# Shaping a minibinder against a universal stress protein

The surface that the binder covers on this universal stress protein, from Halobaculum halophilum, is built from helices, loops and a short stretch of strand. It mixes aromatic and aliphatic side chains with polar and charged ones. The binder is a helical miniprotein of 89 residues.

Target sequence: MNGTTDTPLILTPIRYPLTAESTRTLEHASHVSEEHDDGQLLVLHVDLVQYDKHSTAQDIQRAIAPIVGDQPVNVIIRRGFLVEEVIREEAEQRGAEIIVIGKNRMAKWRRYINRLLGNHPDIASYLREHTDATIETTG

Starting binder sequence: DEEEFEEFAFEVLNSLRGKSKEEKERIFEAILEVFAEFLEEQKEEFREMLKSGKFSEEGKEEFLEEFREDLEDMLRLAKILFKEIEKQQ

Predicted starting complex, target first:
Amino acid sequence: MNGTTDTPLILTPIRYPLTAESTRTLEHASHVSEEHDDGQLLVLHVDLVQYDKHSTAQDIQRAIAPIVGDQPVNVIIRRGFLVEEVIREEAEQRGAEIIVIGKNRMAKWRRYINRLLGNHPDIASYLREHTDATIETTG
Amino acid sequence: DEEEFEEFAFEVLNSLRGKSKEEKERIFEAILEVFAEFLEEQKEEFREMLKSGKFSEEGKEEFLEEFREDLEDMLRLAKILFKEIEKQQ
């Protein structure tokens, strides 16, 4: 490496195809990276195994280029059953210090059912409990 | 969002792992009560929209579309839960 020890790894999970929320999340993550000078921006997309969908990193890089500009960005795709657990595992393996995620849009009744069952009501709450990373949300 | 629903449904099913049939049935009944409460809240919200005169044509369309999507997801979840209880291992 080039010897910087305070360069944070910034992990930003996004949905693909991009939505308005994905765009806002990327814009925020890009801003956070710029605030840390040589911050490393890692864009994660999770393909859920219950869907028969196979995204490619090249397609995602092409889609995000207008949003992140000339900033160097690594794109990775992972497969899993639970988005929040895939994000946690990747953050731990990579040593992410900051995770930028979009605002939770889960319907109230789904969140209530999660609470009834002892599940986490949203991804941000899960990540705050299960990672040491700083969790940034949009909005 | 289809991916958010599928992940939610998977977490619900995972929470039922290892529970007895009677426990699963009780949980399903509790979930049906959550559905009923949601419907009561939607009735009140819709009544307020009609009374206030505050909604536009776009606002009315958005409300109805989101309501339809929630009802469809509730039916999907109920179907999944029913199949899970019938499978009782």

Every structure and every effect on binding described here comes from computation, not from measurement.

## 1. Candidate S15F

With S15F, in the binder's first helix, computed binding goes down. A small hydroxyl gives way to a bulky ring, but neither version settles into a reliable pose, so contacts cannot explain the loss. The starting sequence remains the best design so far.

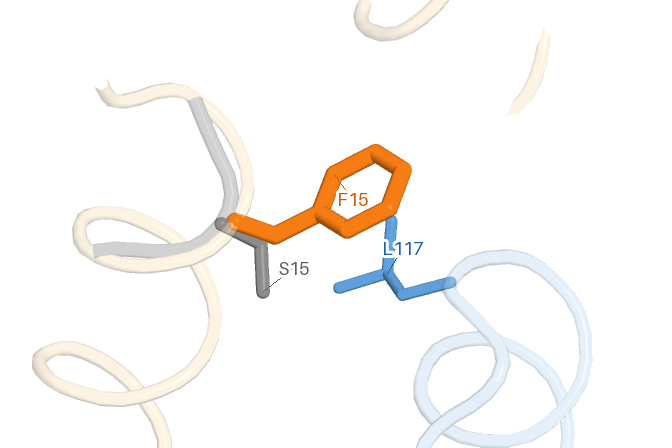
S15F near target Leu117, with the old binder laid onto the new pose, the old side chain in gray, the new one in orange and target residues in blue. Here and below, any dashes link polar atoms that lie close in one sampled model; some don't hold up in repeat predictions, and the text doesn't count them.

## 2. Candidate E11K

E11K, also in helix 1, sends computed binding sharply up. The binder now takes a defined pose, with its Lys11 lying against target Leu82 and forming a salt bridge to target Glu84. The original glutamate would probably have been repelled by that acid. This candidate becomes the best design so far.

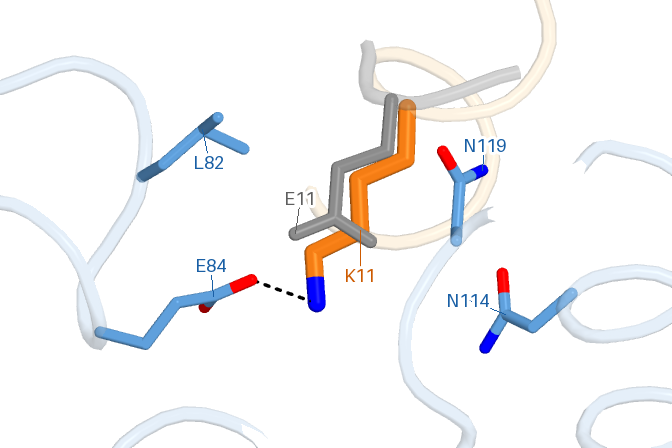
E11K with target Leu82, Glu84, Asn114 and Asn119.

## 3. Candidate E7N

Computed binding goes up greatly with E7N, one helical turn away. Binder Glu7 touches target Val83 and hydrogen-bonds to its backbone, but sits close to the like charge of target Glu84. Asparagine keeps the Val83 contacts, adds packing against Leu82 and hydrogen-bonds to Glu84, apparently replacing repulsion with attraction. Binder Lys11 also gains contact with target Asn119 and a hydrogen bond to the His120 backbone. E7N joins E11K in the best design so far.

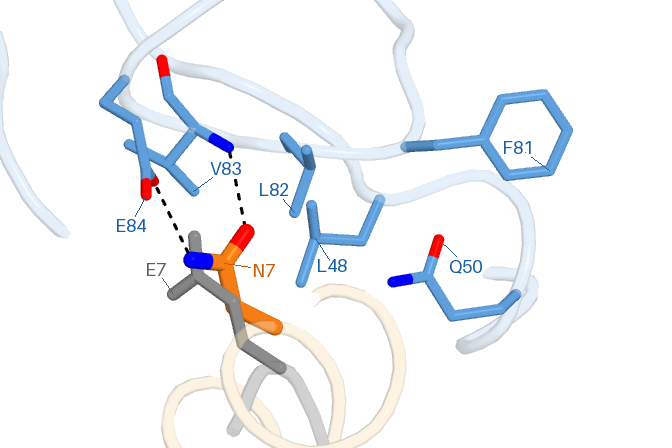
E7N with target Phe81, Leu82, Val83 and Glu84.

## 4. Candidate D70N

D70N, in helix 3, leaves computed binding about the same. Binder Asp70 rests against target Trp109 and hydrogen-bonds to it, while asparagine keeps only the bond. The charge seems dispensable, but the mutation is not kept.

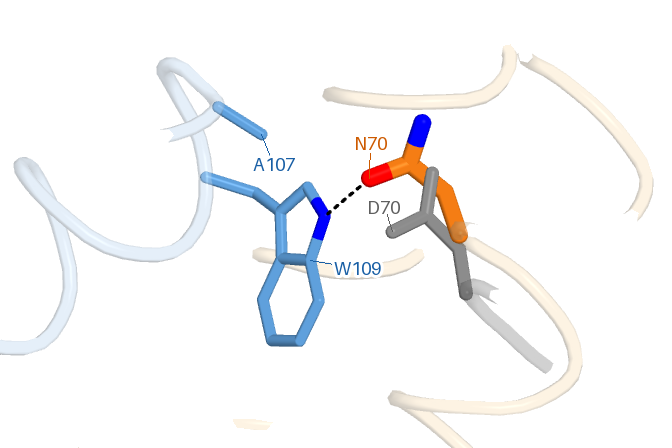
D70N beside target Ala107 and Trp109.

## 5. Candidate F38I

When F38I is made in helix 2, computed binding goes down. Both the flat ring and the branched isoleucine lie against target Trp109, so the contacts offer no clear cause. Binder Phe38 stays.

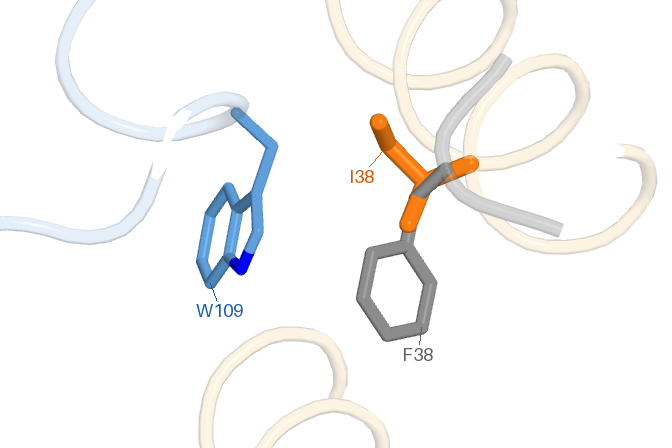
F38I next to target Trp109.

## 6. Candidate F5H

F5H, in helix 1, lowers computed binding. Binder Phe5 rests against target Arg110, whereas the smaller, more polar histidine only grazes it. Binder Glu4 gains a salt bridge to Arg110 but loses packing against target Arg15. The lost contact between ring and arginine is a plausible cause, and the mutation is dropped.

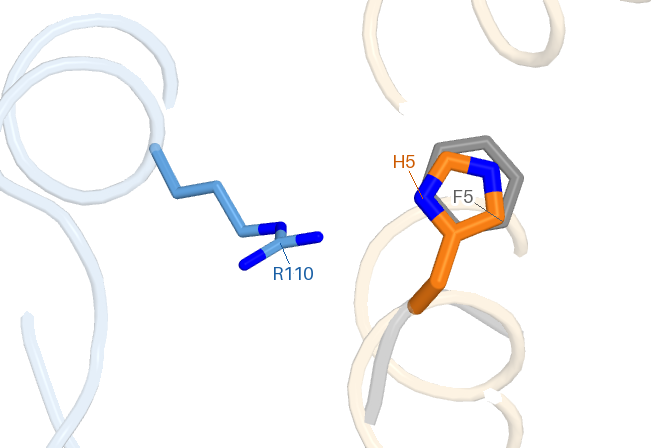
F5H alongside target Arg110.

## 7. Candidate F38T

Computed binding holds roughly steady with F38T. Threonine, like phenylalanine, touches target Trp109. Since threonine is tolerated and isoleucine is not, neither loss of the ring nor branching alone explains the earlier drop. The best design so far is unchanged.

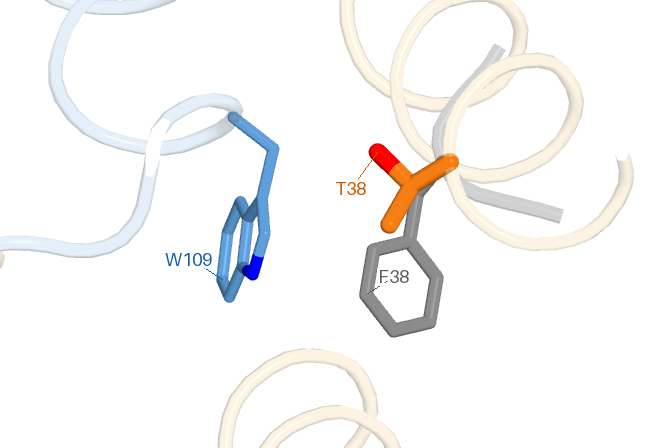
F38T next to target Trp109.

## 8. Candidate F10L

F10L, in helix 1, takes computed binding far down. Leucine still meets target Phe81 and Leu82, as phenylalanine does, but packing is lost elsewhere, between binder Glu4 and target Arg15 and between binder Lys11 and target Asn119. Leucine may seat the helix differently, though these changes hardly account for so large a fall. Binder Phe10 is retained.

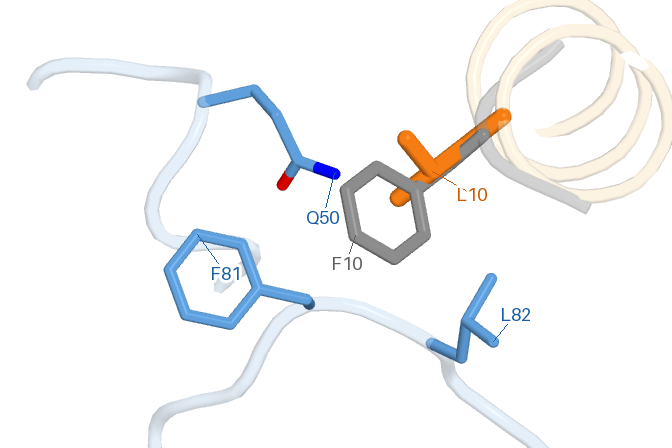
F10L with target Gln50, Phe81 and Leu82.

## 9. Candidate I31K

Computed binding goes down steeply with I31K, in helix 2. Binder Ile31 lies against target Ile113, and lysine reaches both Ile113 and Leu117. That brings a charge among hydrophobic side chains, where shedding water is probably costly. Binder Glu4 also loses its packing and salt bridge with target Arg15, and binder Ser15 its hydrogen bond to target Asn119. The candidate is discarded.

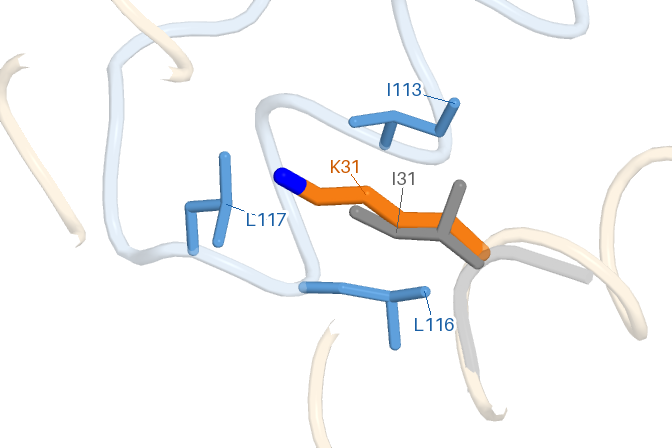
I31K among target Ile113, Leu116 and Leu117.

## 10. Candidate F35Y

F35Y, in helix 2, makes little difference to computed binding. Either ring sits against target Trp109, and the added hydroxyl finds no new partner on the target. The mutation is not carried forward.

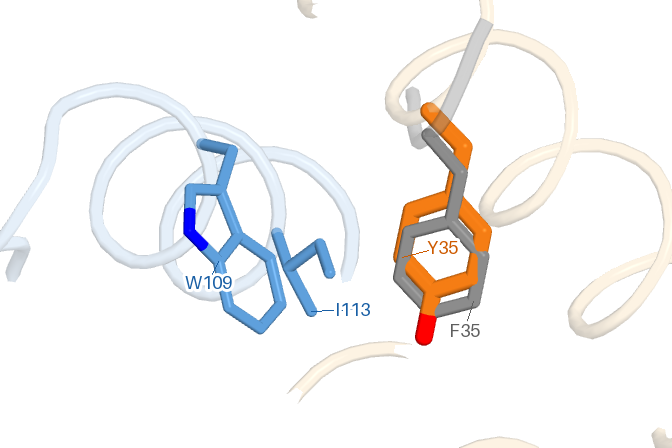
F35Y with target Trp109 and Ile113.

## 11. Candidate S15D

With S15D, computed binding goes down. Aspartate preserves the binder serine's contact with target Leu117 and its hydrogen bond to Asn119, but binder Lys11 loses its bond to the target's His120 backbone. Both replacements tried here are larger than serine, which may indicate limited room, although the phenylalanine result lacks a dependable pose. Serine stays.

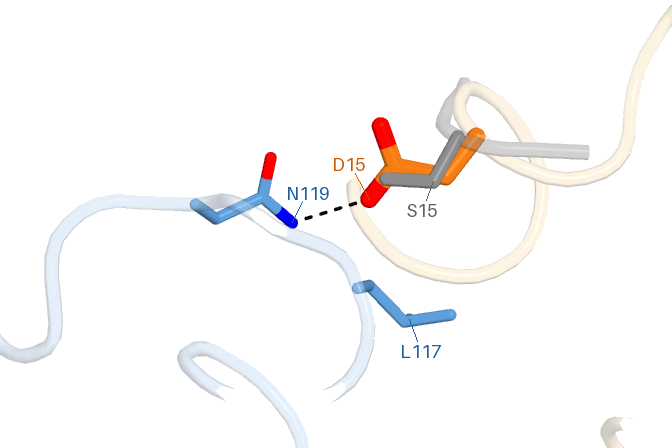
S15D with target Leu117 and Asn119.

## 12. Candidate F10M

After F10M, computed binding is essentially unchanged. Methionine keeps the contacts with target Phe81 and Leu82 and also reaches Gln50. A ring is therefore not required, and a flexible chain may fit where branched leucine fits poorly. With no gain, binder Phe10 remains.

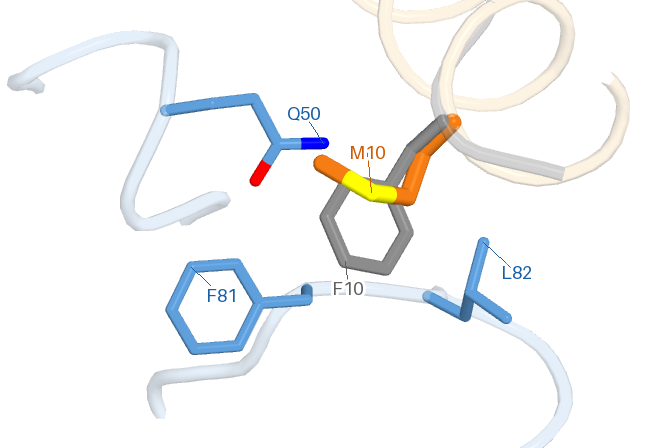
F10M with target Gln50, Phe81 and Leu82.

## 13. Candidate D70E

D70E has no appreciable effect on computed binding. Like asparagine, the longer glutamate keeps the hydrogen bond to target Trp109 and gives up the packing, suggesting that this packing matters little. Binder Asp70 stays.

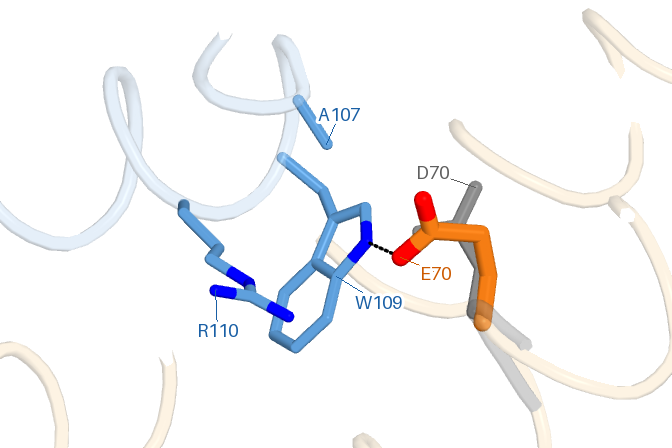
D70E near target Ala107, Trp109 and Arg110.

## 14. Candidate D1S

Computed binding stays level with D1S, at the binder's N-terminus. Aspartate forms a salt bridge to target Arg15, which serine scarcely reaches, and binder Glu4 stops packing against that arginine. An ion pair at a chain end may be too exposed to contribute much. The mutation is set aside.

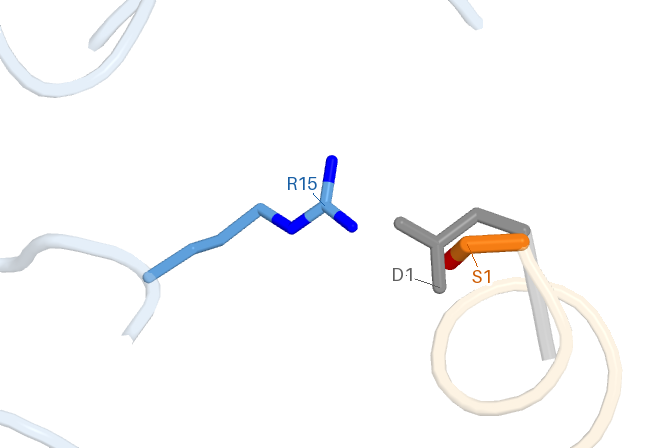
D1S beside target Arg15.

## 15. Candidate E41D

E41D, in helix 2, leaves computed binding much as it is. Binder Glu41 only brushes target Lys108, while the shorter aspartate forms a salt bridge with it. The attraction may be offset by the cost of pulling both charges from water. The mutation is not adopted.

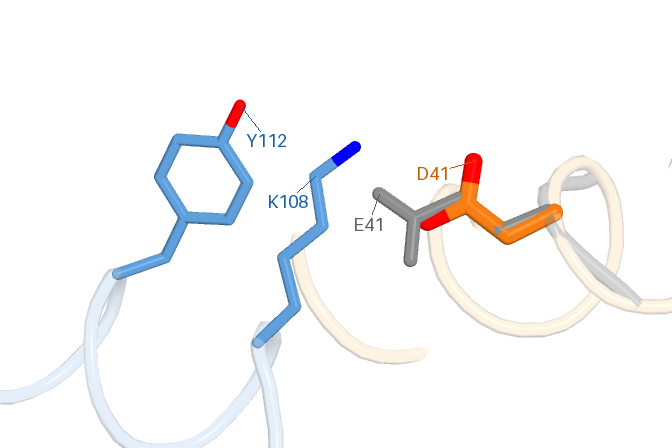
E41D with target Lys108 and Tyr112.

## 16. Candidate V34I

With V34I, also in helix 2, computed binding barely moves. Both side chains nestle against target Trp109, Tyr112 and Ile113, so the extra methyl group seems to fit without adding anything. Binder Val34 is kept.

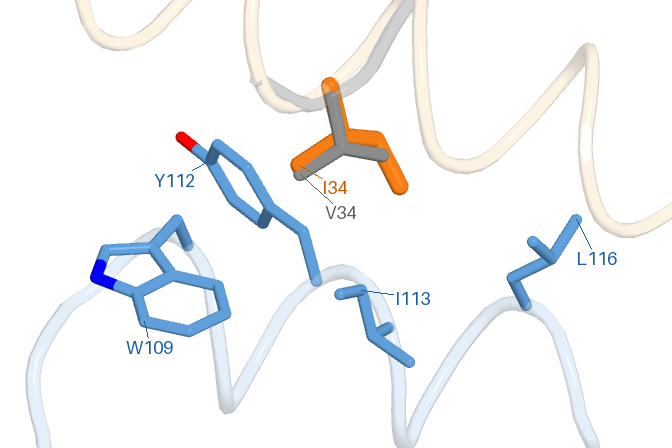
V34I among target Trp109, Tyr112, Ile113 and Leu116.

## 17. Candidate E4Q

E4Q, in helix 1, is about neutral for computed binding. Binder Glu4 lies against target Arg15 and forms a salt bridge with it, whereas glutamine gives up both and merely skims target Arg110. This ion pair also appears expendable, and the best design so far stands.

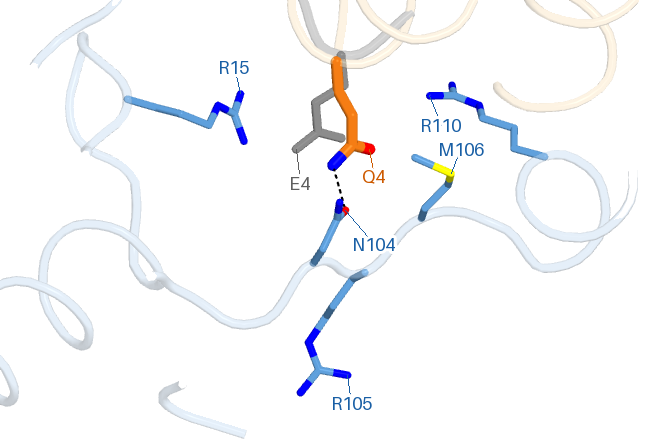
E4Q with target Arg15 and Arg110.

## 18. Candidate E6L

Computed binding goes up with E6L, in helix 1. Binder Glu6 touches target Tyr51. Leucine lies against both Tyr51 and Gln50, and its backbone hydrogen-bonds to Gln50. A nonpolar side chain probably fits this loop more closely, outweighing the loss of binder Glu3's salt bridge to target Lys53 and binder Glu4's packing against target Arg15. The mutation is kept.

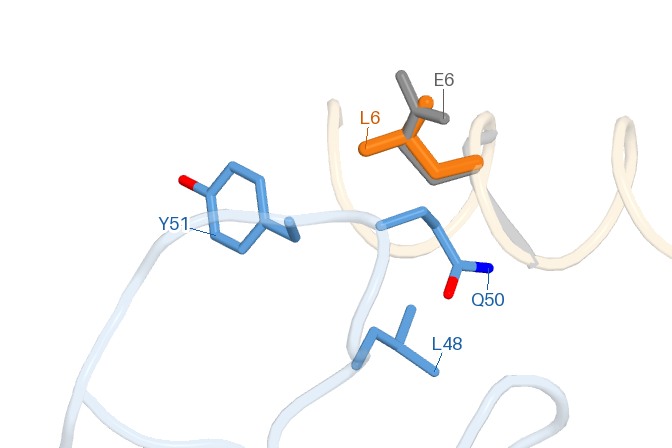
E6L with target Leu48, Gln50 and Tyr51.

## The resulting design

The best design overall carries E11K, E7N and E6L, all in helix 1. Its computed binding is far above that of the starting sequence, and its interface is predicted with confidence.

Final binder sequence: DEEEFLNFAFKVLNSLRGKSKEEKERIFEAILEVFAEFLEEQKEEFREMLKSGKFSEEGKEEFLEEFREDLEDMLRLAKILFKEIEKQQ

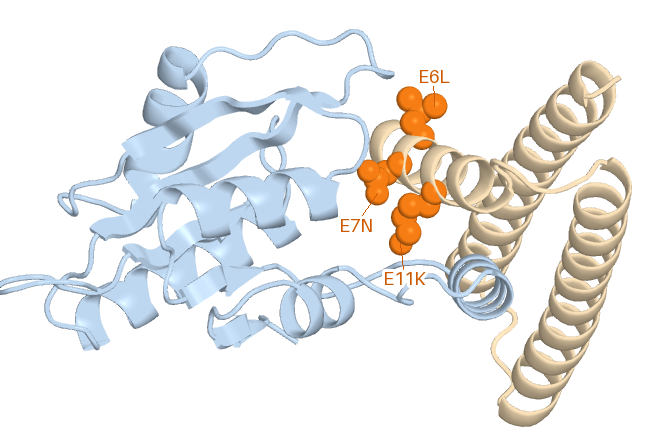
The whole final complex, with the target in pale blue, the binder in pale orange and the side chains that differ from the start as orange spheres.

## What this target wants from a binder

The predictions favor a first helix that complements target Glu84, with a positive side chain at binder position 11 and a neutral hydrogen-bonding amide at position 7. They also favor leucine at binder position 6, against target Gln50 and Tyr51, and phenylalanine at position 5, against target Arg110. Binder position 10 takes phenylalanine or methionine over target Phe81 and Leu82, and position 15 does best with a small serine beside target Leu117 and Asn119.

The rest of the modelled interface is largely hydrophobic. Binder Phe8, Val12, Ile27, Ala30, Ile31, Val34, Phe35, Phe38 and Met74 cover the target's helical face from Trp109 to Leu117, although several of these positions are untested. Conservative changes at binder positions 34, 35 and 70 make little predicted difference, as does making or breaking a peripheral salt bridge at positions 1, 4 or 41.

The predictions argue against acids facing target Glu84 and against lysine at binder position 31, beside target Ile113. They also disfavor histidine at binder position 5, leucine at 10, phenylalanine or aspartate at 15, and isoleucine at 38.